Designing a nanobody against Gallaecimonas YfcL

Let's begin with a phenylalanine. It sits on a helix of our target, the YfcL protein from Gallaecimonas, offering a hydrophobic ring in a site dotted with acidic side chains. The structures and outcomes we will discuss are a model's predictions, plausible but untested by experiment.

Here is the target: MAYQQFLDNIQTQLDDLVVTGSDDDLFASGYLQGHVSLSAGQYELEETEPQVAELKVRVKASLNKAIEAGELNPQDQALVVGLWERVSQ

And here is the starting nanobody: QVQLVETGGGLVQAGGSLRLSCVASGGTSGIYRMGWFRQAPGKERDFVAGIRLGTDFTYYQDSVKGRFTISRDNAKNTVYLQMNSLKPEDTAVYYCKASLDNEYDPDVYDYVWGRGTLVTVSS

Here is the predicted structure of the unmutated complex.
């Protein structure tokens, strides 16, 4: 329940940005949601009990890989990383 | 100086389609995202769809997902909004927006707006 509640809380916070947020917020929300969903889906296939701490490691690694590949300029990197830090507490 | 010019607006019956174009000109090399907003009479300007240039990552307001598609041509100077299954509530002035990087300070966010194109959807 803690793992799924963590994911649900992230989804709720990202969905709330769609209502009141700027296009920067909607970009960061959609981009981050893709990385979280991919990481969670891959993790959950591993037939181990999912843990919030490990998911956070995987999401951060997924974002770092995209940043190292040049997918985000400094402005968008700041938006996405900052959003992840806010919603993953 | 970046300038954005929208075209393709007009009158269309509900259920119909329109394709909007936004042409960017001037010093466009710093543009990293482009998007569409709309403003209905008496309403605030609302986000519709966006695209990150380079990766072509797209993102949409929930109310248009599955009906609207944002895309760009390979020259990276033109962004399109394909609007299908149009509803009367889609009636608005549609604005293009470009987000530009600031090579001196990554914490500074610069935006340019177009003048808009009117879309009217009749029932």
């Amino acid at each position: 329940m803690a793992y799924q509640q963590f994911l649900d809380n992230i989804q709720t916070q990202l969905d709330d940005l769609v209502v009141t947020g700027s296009d920067d917020d909607l970009f960061a929300s959609g981009y981050l949601q893709g990385h979280v969903s991919l990481s969670a889906g891959q993790y959950e296939l591993e037939e181990t009990e999912p843990q919030v701490a490990e998911l956070k490691v995987r999401v951060k690694a997924s974002l770092n890989k995209a940043i190292e590949a040049g997918e985000l300029n400094p402005q968008d990197q700041a938006l996405v990383v900052g959003l992840w830090e806010r919603v993953s507490q | 100086q970046v300038q954005l010019v929208e075209t393709g607006g007009g009158l269309v019956q509900a259920g119909g389609s329109l394709r909007l174009s936004c042409v960017a000109s001037g010093g466009t090399s710093g543009i990293y995202r482009m998007g569409w907003f709309r403003q209905a009479p008496g309403k605030e300007r609302d986000f519709v769809a966006g695209i990150r240039l380079g990766t072509d990552f797209t993102y949409y307001q929930d109310s248009v997902k599955g009906r609207f598609t944002i895309s760009r041509d390979n020259a990276k100077n033109t962004v399109y909004l394909q609007m299908n299954s149009l509803k009367p509530e889609d009636t608005a002035v549609y604005y293009c927006k470009a987000s530009l990087d600031n090579e001196y300070d990554p914490d500074v966010y610069d935006y340019v707006w177009g003048r808009g194109t009117l879309v009217t959807v009749s029932s």

Numbering is sequential along each chain, with no antibody scheme. Our phenylalanine is target Phe27, and the binder surrounds it with Arg33 from CDR1 and Arg52, Phe57 and Tyr59 from CDR2. Binder Arg33 also forms salt bridges with target Asp23, Asp24 and Asp76, while CDR3 reaches target Pro74 and Gln75. Each mutant is made from, and compared with, the best design so far, which we will call the working design.

1. Y59S+S99A+V108N is predicted to impair binding severely. Binder Tyr59 had rested against target Leu26 and Phe27, whereas in CDR3 Ser99 had no stable contact and Val108 only grazed target Gln75. The mutant cannot be placed reliably on the target. Losing the ring is the likeliest cause, though the changes are not separated here.

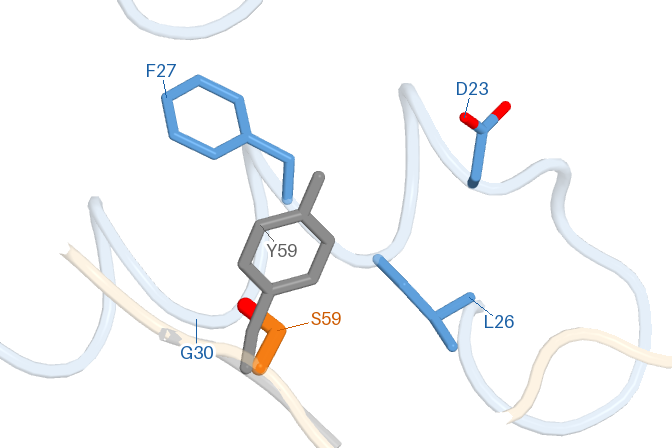
Y59S overlaid on the earlier pose, with the old side chain gray, the new one orange, and target Asp23, Leu26 and Phe27 blue. Only one of the repeated predictions is pictured each time, with dashes for its possible hydrogen bonds; the description keeps to bonds found in a majority of the models.

2. R52L is a better predicted binder and becomes the working design. In CDR2, the arginine touched target Phe27 and Leu72, hydrogen-bonded to the Glu71 backbone and paired with Asp76. Leucine simply lies against target Phe27 and Tyr31, and hydrogen bonds from binder Tyr109 and Tyr111 disappear too. Plausibly, a compact hydrocarbon suits these rings better than a charged group that is costly to take out of water.

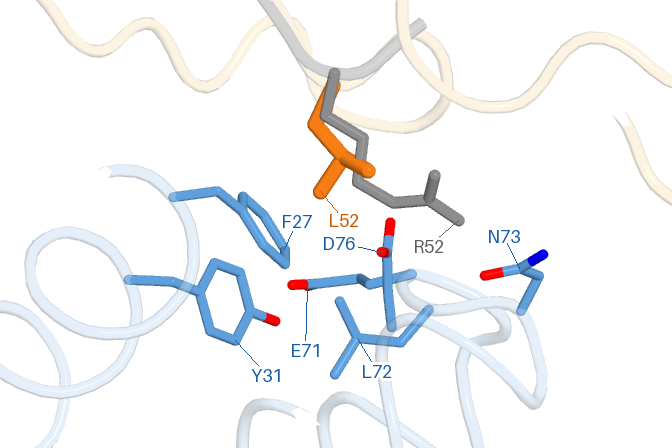
R52L among target Phe27, Tyr31, Glu71, Leu72 and Asp76.

3. Y32F+Y59R+Y109N comes out far behind in the prediction. Each binding loop gives up a tyrosine: Tyr32 had met target Asn73 and Asp76, Tyr59 had covered Leu26 and Phe27, and Tyr109 had leaned on Gln75. No dependable complex emerges. Arginine may be a poor match for the hydrophobic patch, but any of these changes could contribute.

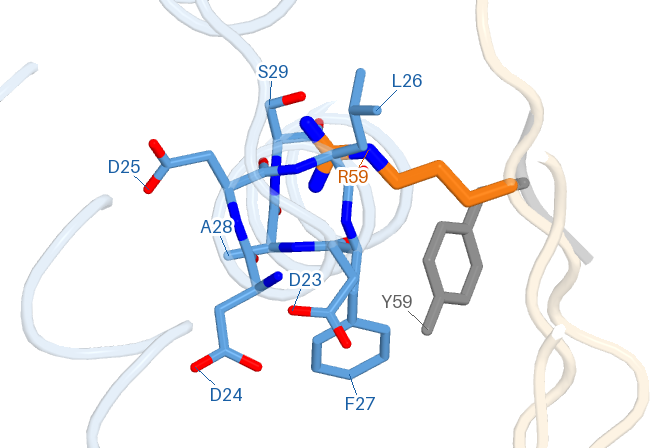
Y59R overlaid on the earlier pose, beside target Asp23, Leu26 and Phe27.

4. F57L is expected to be a much weaker binder. The CDR2 phenylalanine spanned target Phe27, Gly30 and Tyr31, and with leucine the model finds no convincing arrangement. Glycine has no side chain, so it leaves a shallow hollow on a helix. A flat ring probably fills that space between aromatic neighbors in a way that leucine cannot.

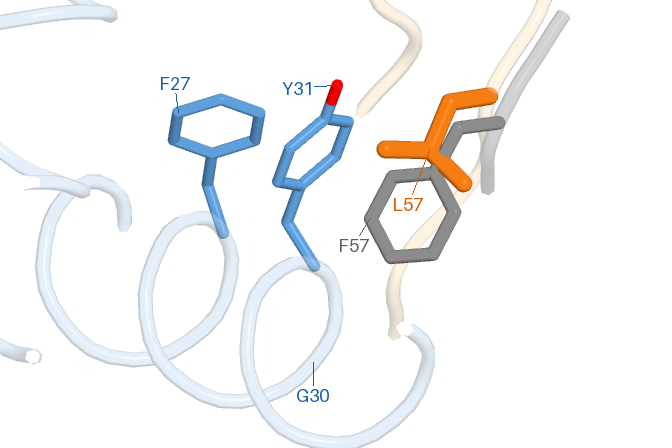
F57L against target Phe27, Gly30 and Tyr31.

5. D107F is computed to be favorable, and we carry it forward. Neither residue at this CDR3 position holds a consistent contact with the target, so direct contacts do not explain the gain. Elsewhere, binder Tyr32 and Leu52 pick up target Leu72, and framework Gln61 hydrogen-bonds to the backbone of target Gly21, while binder Tyr32 and Arg33 lose their packing against target Asp76. Removing a negative charge may help near so acidic a site.

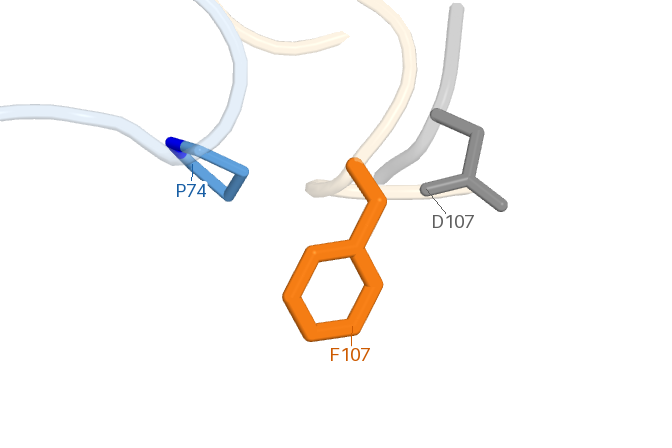
D107F near target Pro74, with the earlier binder overlaid on the mutant's pose.

6. L52Y+F57M+Y59I is a far poorer predicted binder. These CDR2 residues all touched target Phe27, and together they covered Leu26, Gly30, Tyr31 and Leu72; by now, binder Tyr59 also hydrogen-bonds to target Asp23. The mutant has no trustworthy placement. Adding bulk at one position while removing rings at the others presumably spoils the fit, though we cannot apportion the blame.

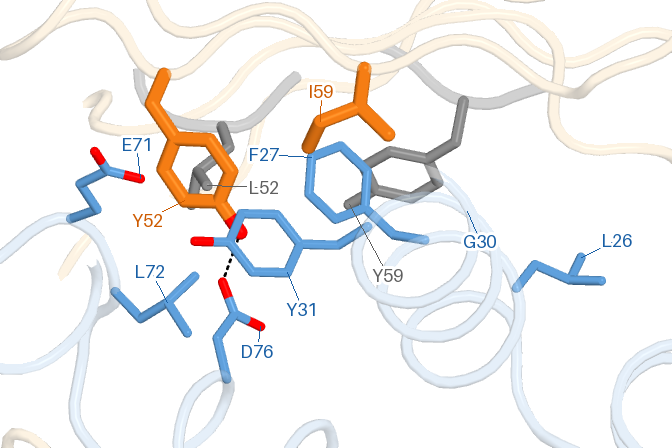
L52Y and Y59I with target Leu26, Phe27, Tyr31 and Leu72.

7. Y32H leaves predicted binding about the same, so the working design keeps its tyrosine. In CDR1, histidine holds on to target Asn73 but lets go of Leu72, as does binder Leu52. Meanwhile, binder Asp101 and Tyr109 gain hydrogen bonds to target Asn73, and binder Tyr59 settles against target Asp23. The gains and losses appear to cancel.

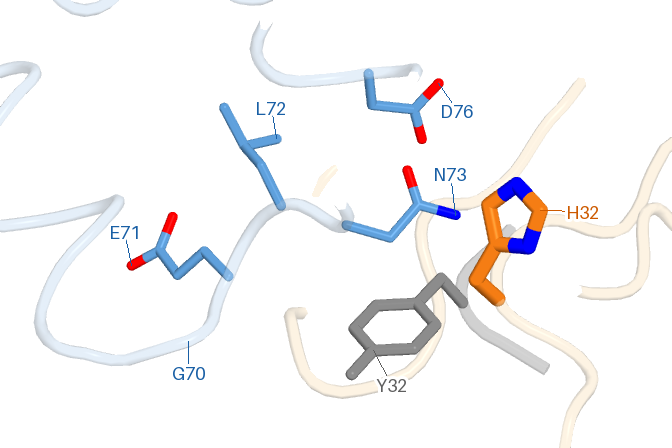
Y32H beside target Leu72, Asn73 and Asp76.

8. Y59L+F107I is predicted to impair binding greatly. Binder Phe107 had no persistent partner, while Tyr59 engaged target Asp23, Leu26 and Phe27. The new contacts are too uncertain to read. Suspicion falls on position 59, where leucine is hydrophobic but offers neither a ring nor a hydroxyl, although the CDR3 change may matter as well.

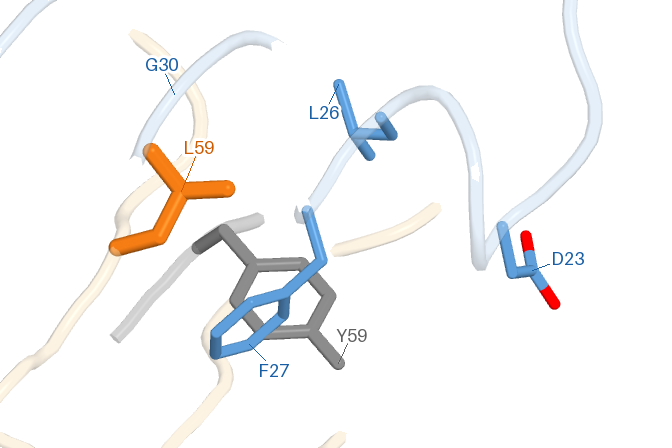
Y59L with target Asp23, Leu26, Phe27 and Gly30.

9. Y59F comes out behind in the prediction. The ring still sits against target Leu26 and Phe27 and touches Asp23, but without the hydroxyl it cannot hydrogen-bond to that carboxylate. The binder also loses its contacts with target Leu72 and its bond to the Gly21 backbone. We can infer that the hydroxyl is part of what makes tyrosine fit here.

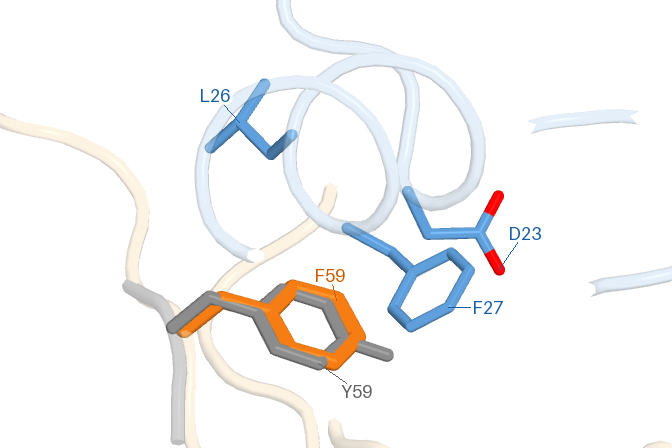
Y59F facing target Asp23, Leu26 and Phe27.

10. Y59H is computed to be strongly unfavorable. Yet histidine keeps the hydrogen bond to target Asp23 and still meets Leu26 and Phe27, so the contacts leave this result unexplained. Perhaps a smaller, more polar ring covers the hydrophobic surface less well. Notice that having the same partners need not mean fitting them equally well.

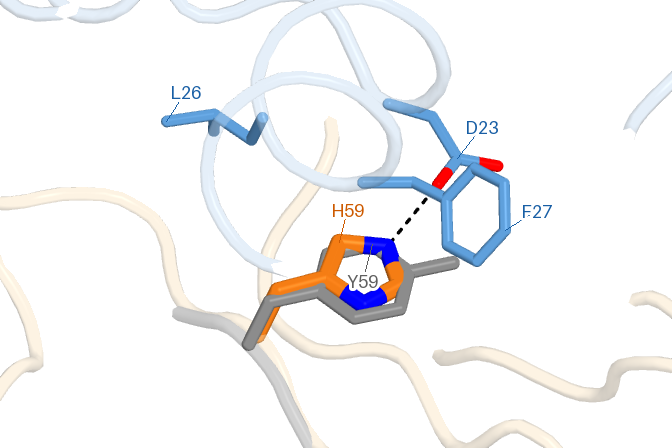
Y59H facing target Asp23, Leu26 and Phe27.

11. With Y32K+L52I+P106S, we expect a much weaker binder. Binder Tyr32 had touched target Leu72 and Asn73, and binder Leu52 had fitted against Phe27, Tyr31 and Leu72; Pro106, in CDR3, had no lasting contact at this stage. The model cannot settle on a complex. Isoleucine branches closer to the backbone, lysine adds charge, and losing proline may loosen the loop, so several explanations remain open.

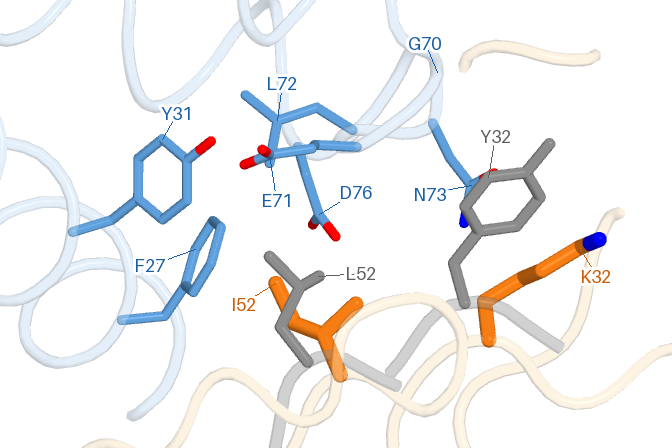
L52I and Y32K among target Phe27, Tyr31, Leu72 and Asn73.

12. F57I is a much poorer predicted binder. The ring that lay across target Phe27, Gly30 and Tyr31 is gone, and no reliable binding geometry remains. Leucine and isoleucine have now each been tried alone at this CDR2 position, with the same result. That suggests the size and flatness of phenylalanine matter beyond its hydrophobicity.

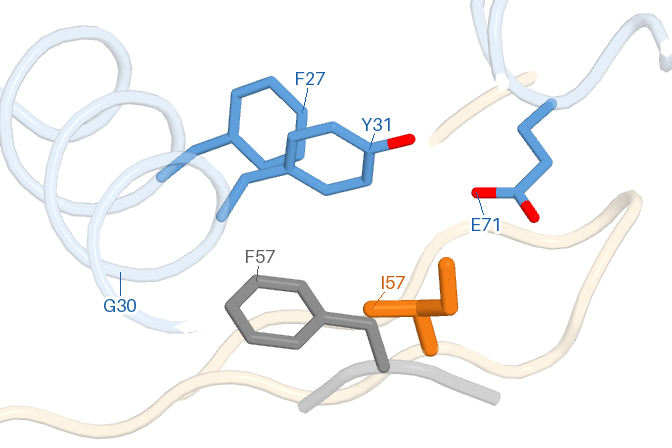
F57I against target Phe27, Gly30 and Tyr31.

13. Y32N+G54S is predicted to improve binding, and both changes enter the working design. Binder Asn32 keeps contact with target Asn73. In CDR2, where glycine had no regular partner, Ser54 nestles against target Glu71 and hydrogen-bonds to its backbone. CDR3 gains bonds too, from Asp101 to target Asn73 and from the Pro106 and Val108 backbones to target Gln75. The binder gives up packing against target Leu72, along with the links from its Arg33 and Tyr59 to target Asp23. The new polar contacts seem to outweigh those losses, but neither change can be credited alone.

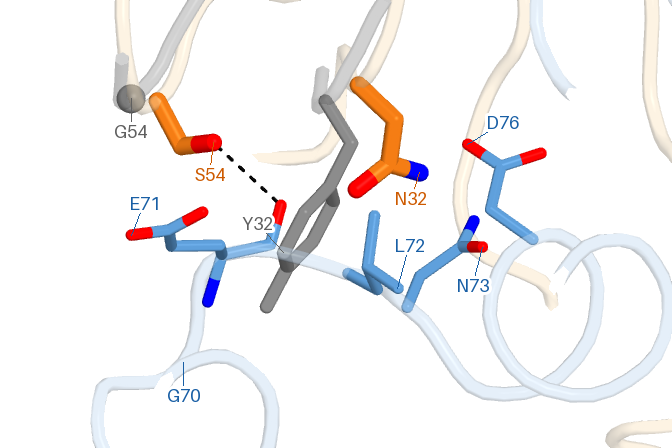
Y32N and G54S along target Glu71, Leu72, Asn73 and Asp76.

14. T55I+V108T+Y109S comes out ahead in the prediction and becomes the working design. In CDR2, Ile55 touches target Glu71 as threonine did. In CDR3, Ser109 hydrogen-bonds to target Gln75 through both side chain and backbone, replacing the tyrosine's packing and its bond to that residue's backbone. Binder Thr108 only brushes Gln75, and the backbone bonds from positions 106 and 108 are lost. Elsewhere, binder Asn32 bonds to target Asp76, and binder Arg33 and Tyr59 recover their links to target Asp23. The smaller serine may let the interface seat better, though the gain belongs to the whole set.

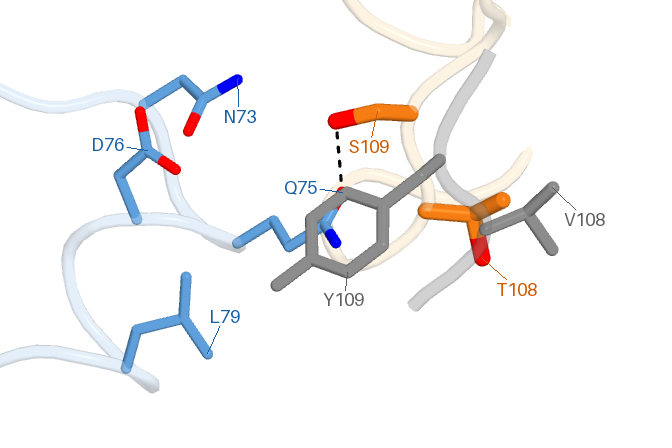
Y109S and V108T near target Asn73, Gln75, Asp76 and Leu79.

15. N32H+Y59W is computed to be highly unfavorable. Binder His32 hydrogen-bonds to target Asn73 and Asp76, so it looks well accommodated. Binder Trp59 still covers target Leu26 and Phe27 but makes no bond to Asp23, and binder Gln61 loses its hold on target Gly21. Since histidine was tolerated at position 32 earlier, the bulky tryptophan is the likelier cause.

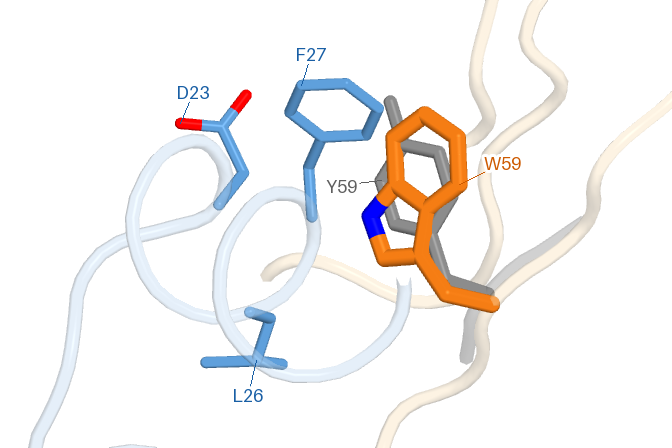
Y59W beside target Asp23, Leu26 and Phe27.

16. Y59R+K97S is expected to be a far weaker binder. Both original residues held target Asp23, Tyr59 by a hydrogen bond and Lys97, in CDR3, by a salt bridge. Arginine could in principle pair with that aspartate, but no credible complex appears. Losing these polar links along with the ring over target Leu26 and Phe27 probably costs too much.

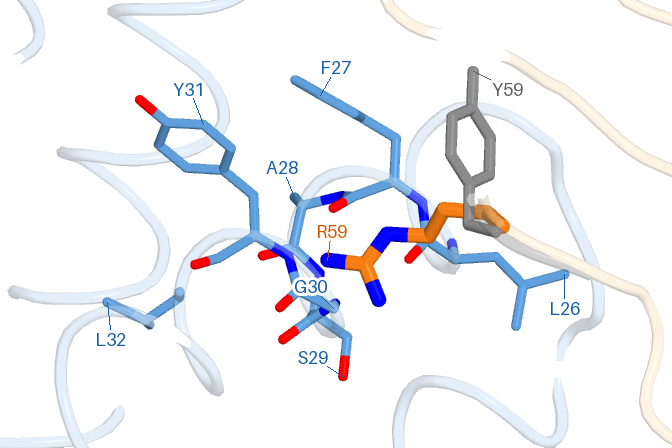
Y59R overlaid on the earlier pose, near target Leu26, Phe27, Gly30 and Tyr31.

17. R33D+T108N+S109D falls far behind in the prediction. Binder Arg33 had paired with target Asp23, Asp24 and Asp76 while resting on Phe27; binder Ser109 had bonded to target Gln75, which Thr108 scarcely reached. The mutant's position on the target is uncertain. Repulsion is the natural inference, since the changes remove a positive charge and bring new carboxylates toward an acidic surface.

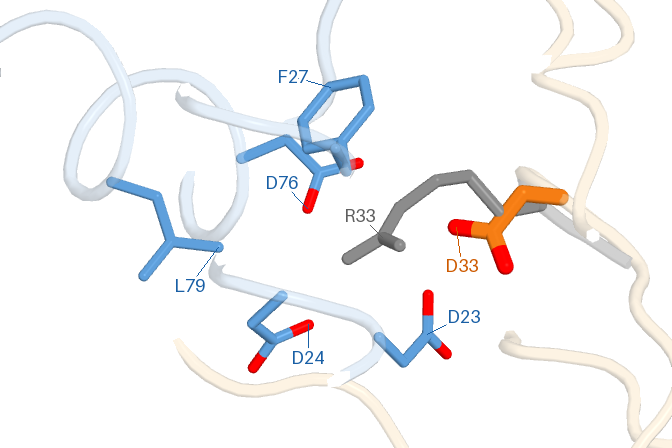
R33D overlaid on the earlier pose, among target Asp23, Asp24, Phe27 and Asp76.

The best design overall is therefore mutant 14, which carries Y32N+R52L+G54S+T55I+D107F+V108T+Y109S. It is a far better predicted binder than the starting nanobody, and its interface is modelled with confidence.

Here is its sequence: QVQLVETGGGLVQAGGSLRLSCVASGGTSGINRMGWFRQAPGKERDFVAGILLSIDFTYYQDSVKGRFTISRDNAKNTVYLQMNSLKPEDTAVYYCKASLDNEYDPFTSDYVWGRGTLVTVSS

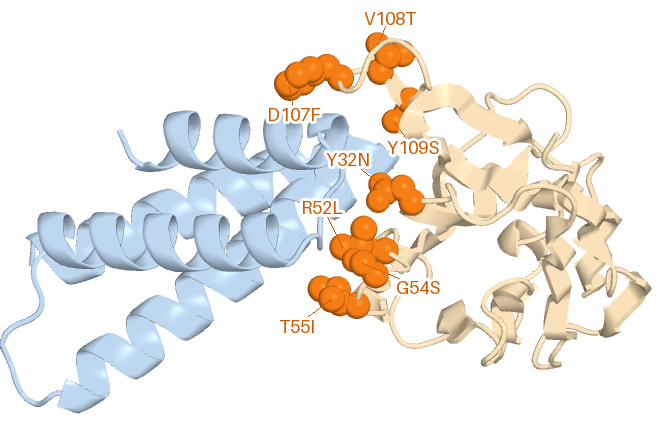
The whole final complex, with the target pale blue, the binder pale orange, and side chains that differ from the start as orange spheres.

So what does this target want? Around its Phe27, the predictions favor a closely fitted hydrophobic cluster from the binder: leucine at 52, phenylalanine at 57 over target Gly30, and tyrosine at 59, with its ring on target Leu26 and its hydroxyl reaching Asp23. Framework Phe37 and Phe47 add packing at that aspartate. The favored designs also keep binder Arg33 and Lys97 opposite the target's aspartates, although neither is tested alone.

Along target Glu71 to Asp76, the predictions allow more variety. They favor a combination of small hydrogen-bonding side chains, binder Asn32, Ser54 and Ser109, each introduced alongside other changes. They also prefer phenylalanine to aspartate at binder position 107, which in the final complex joins Pro106 against target Pro74.

What the predictions advise against is a branched aliphatic residue at binder position 57, any of the tested replacements for Tyr59, even aromatic ones, and, more tentatively, new negative charge facing the target's aspartates.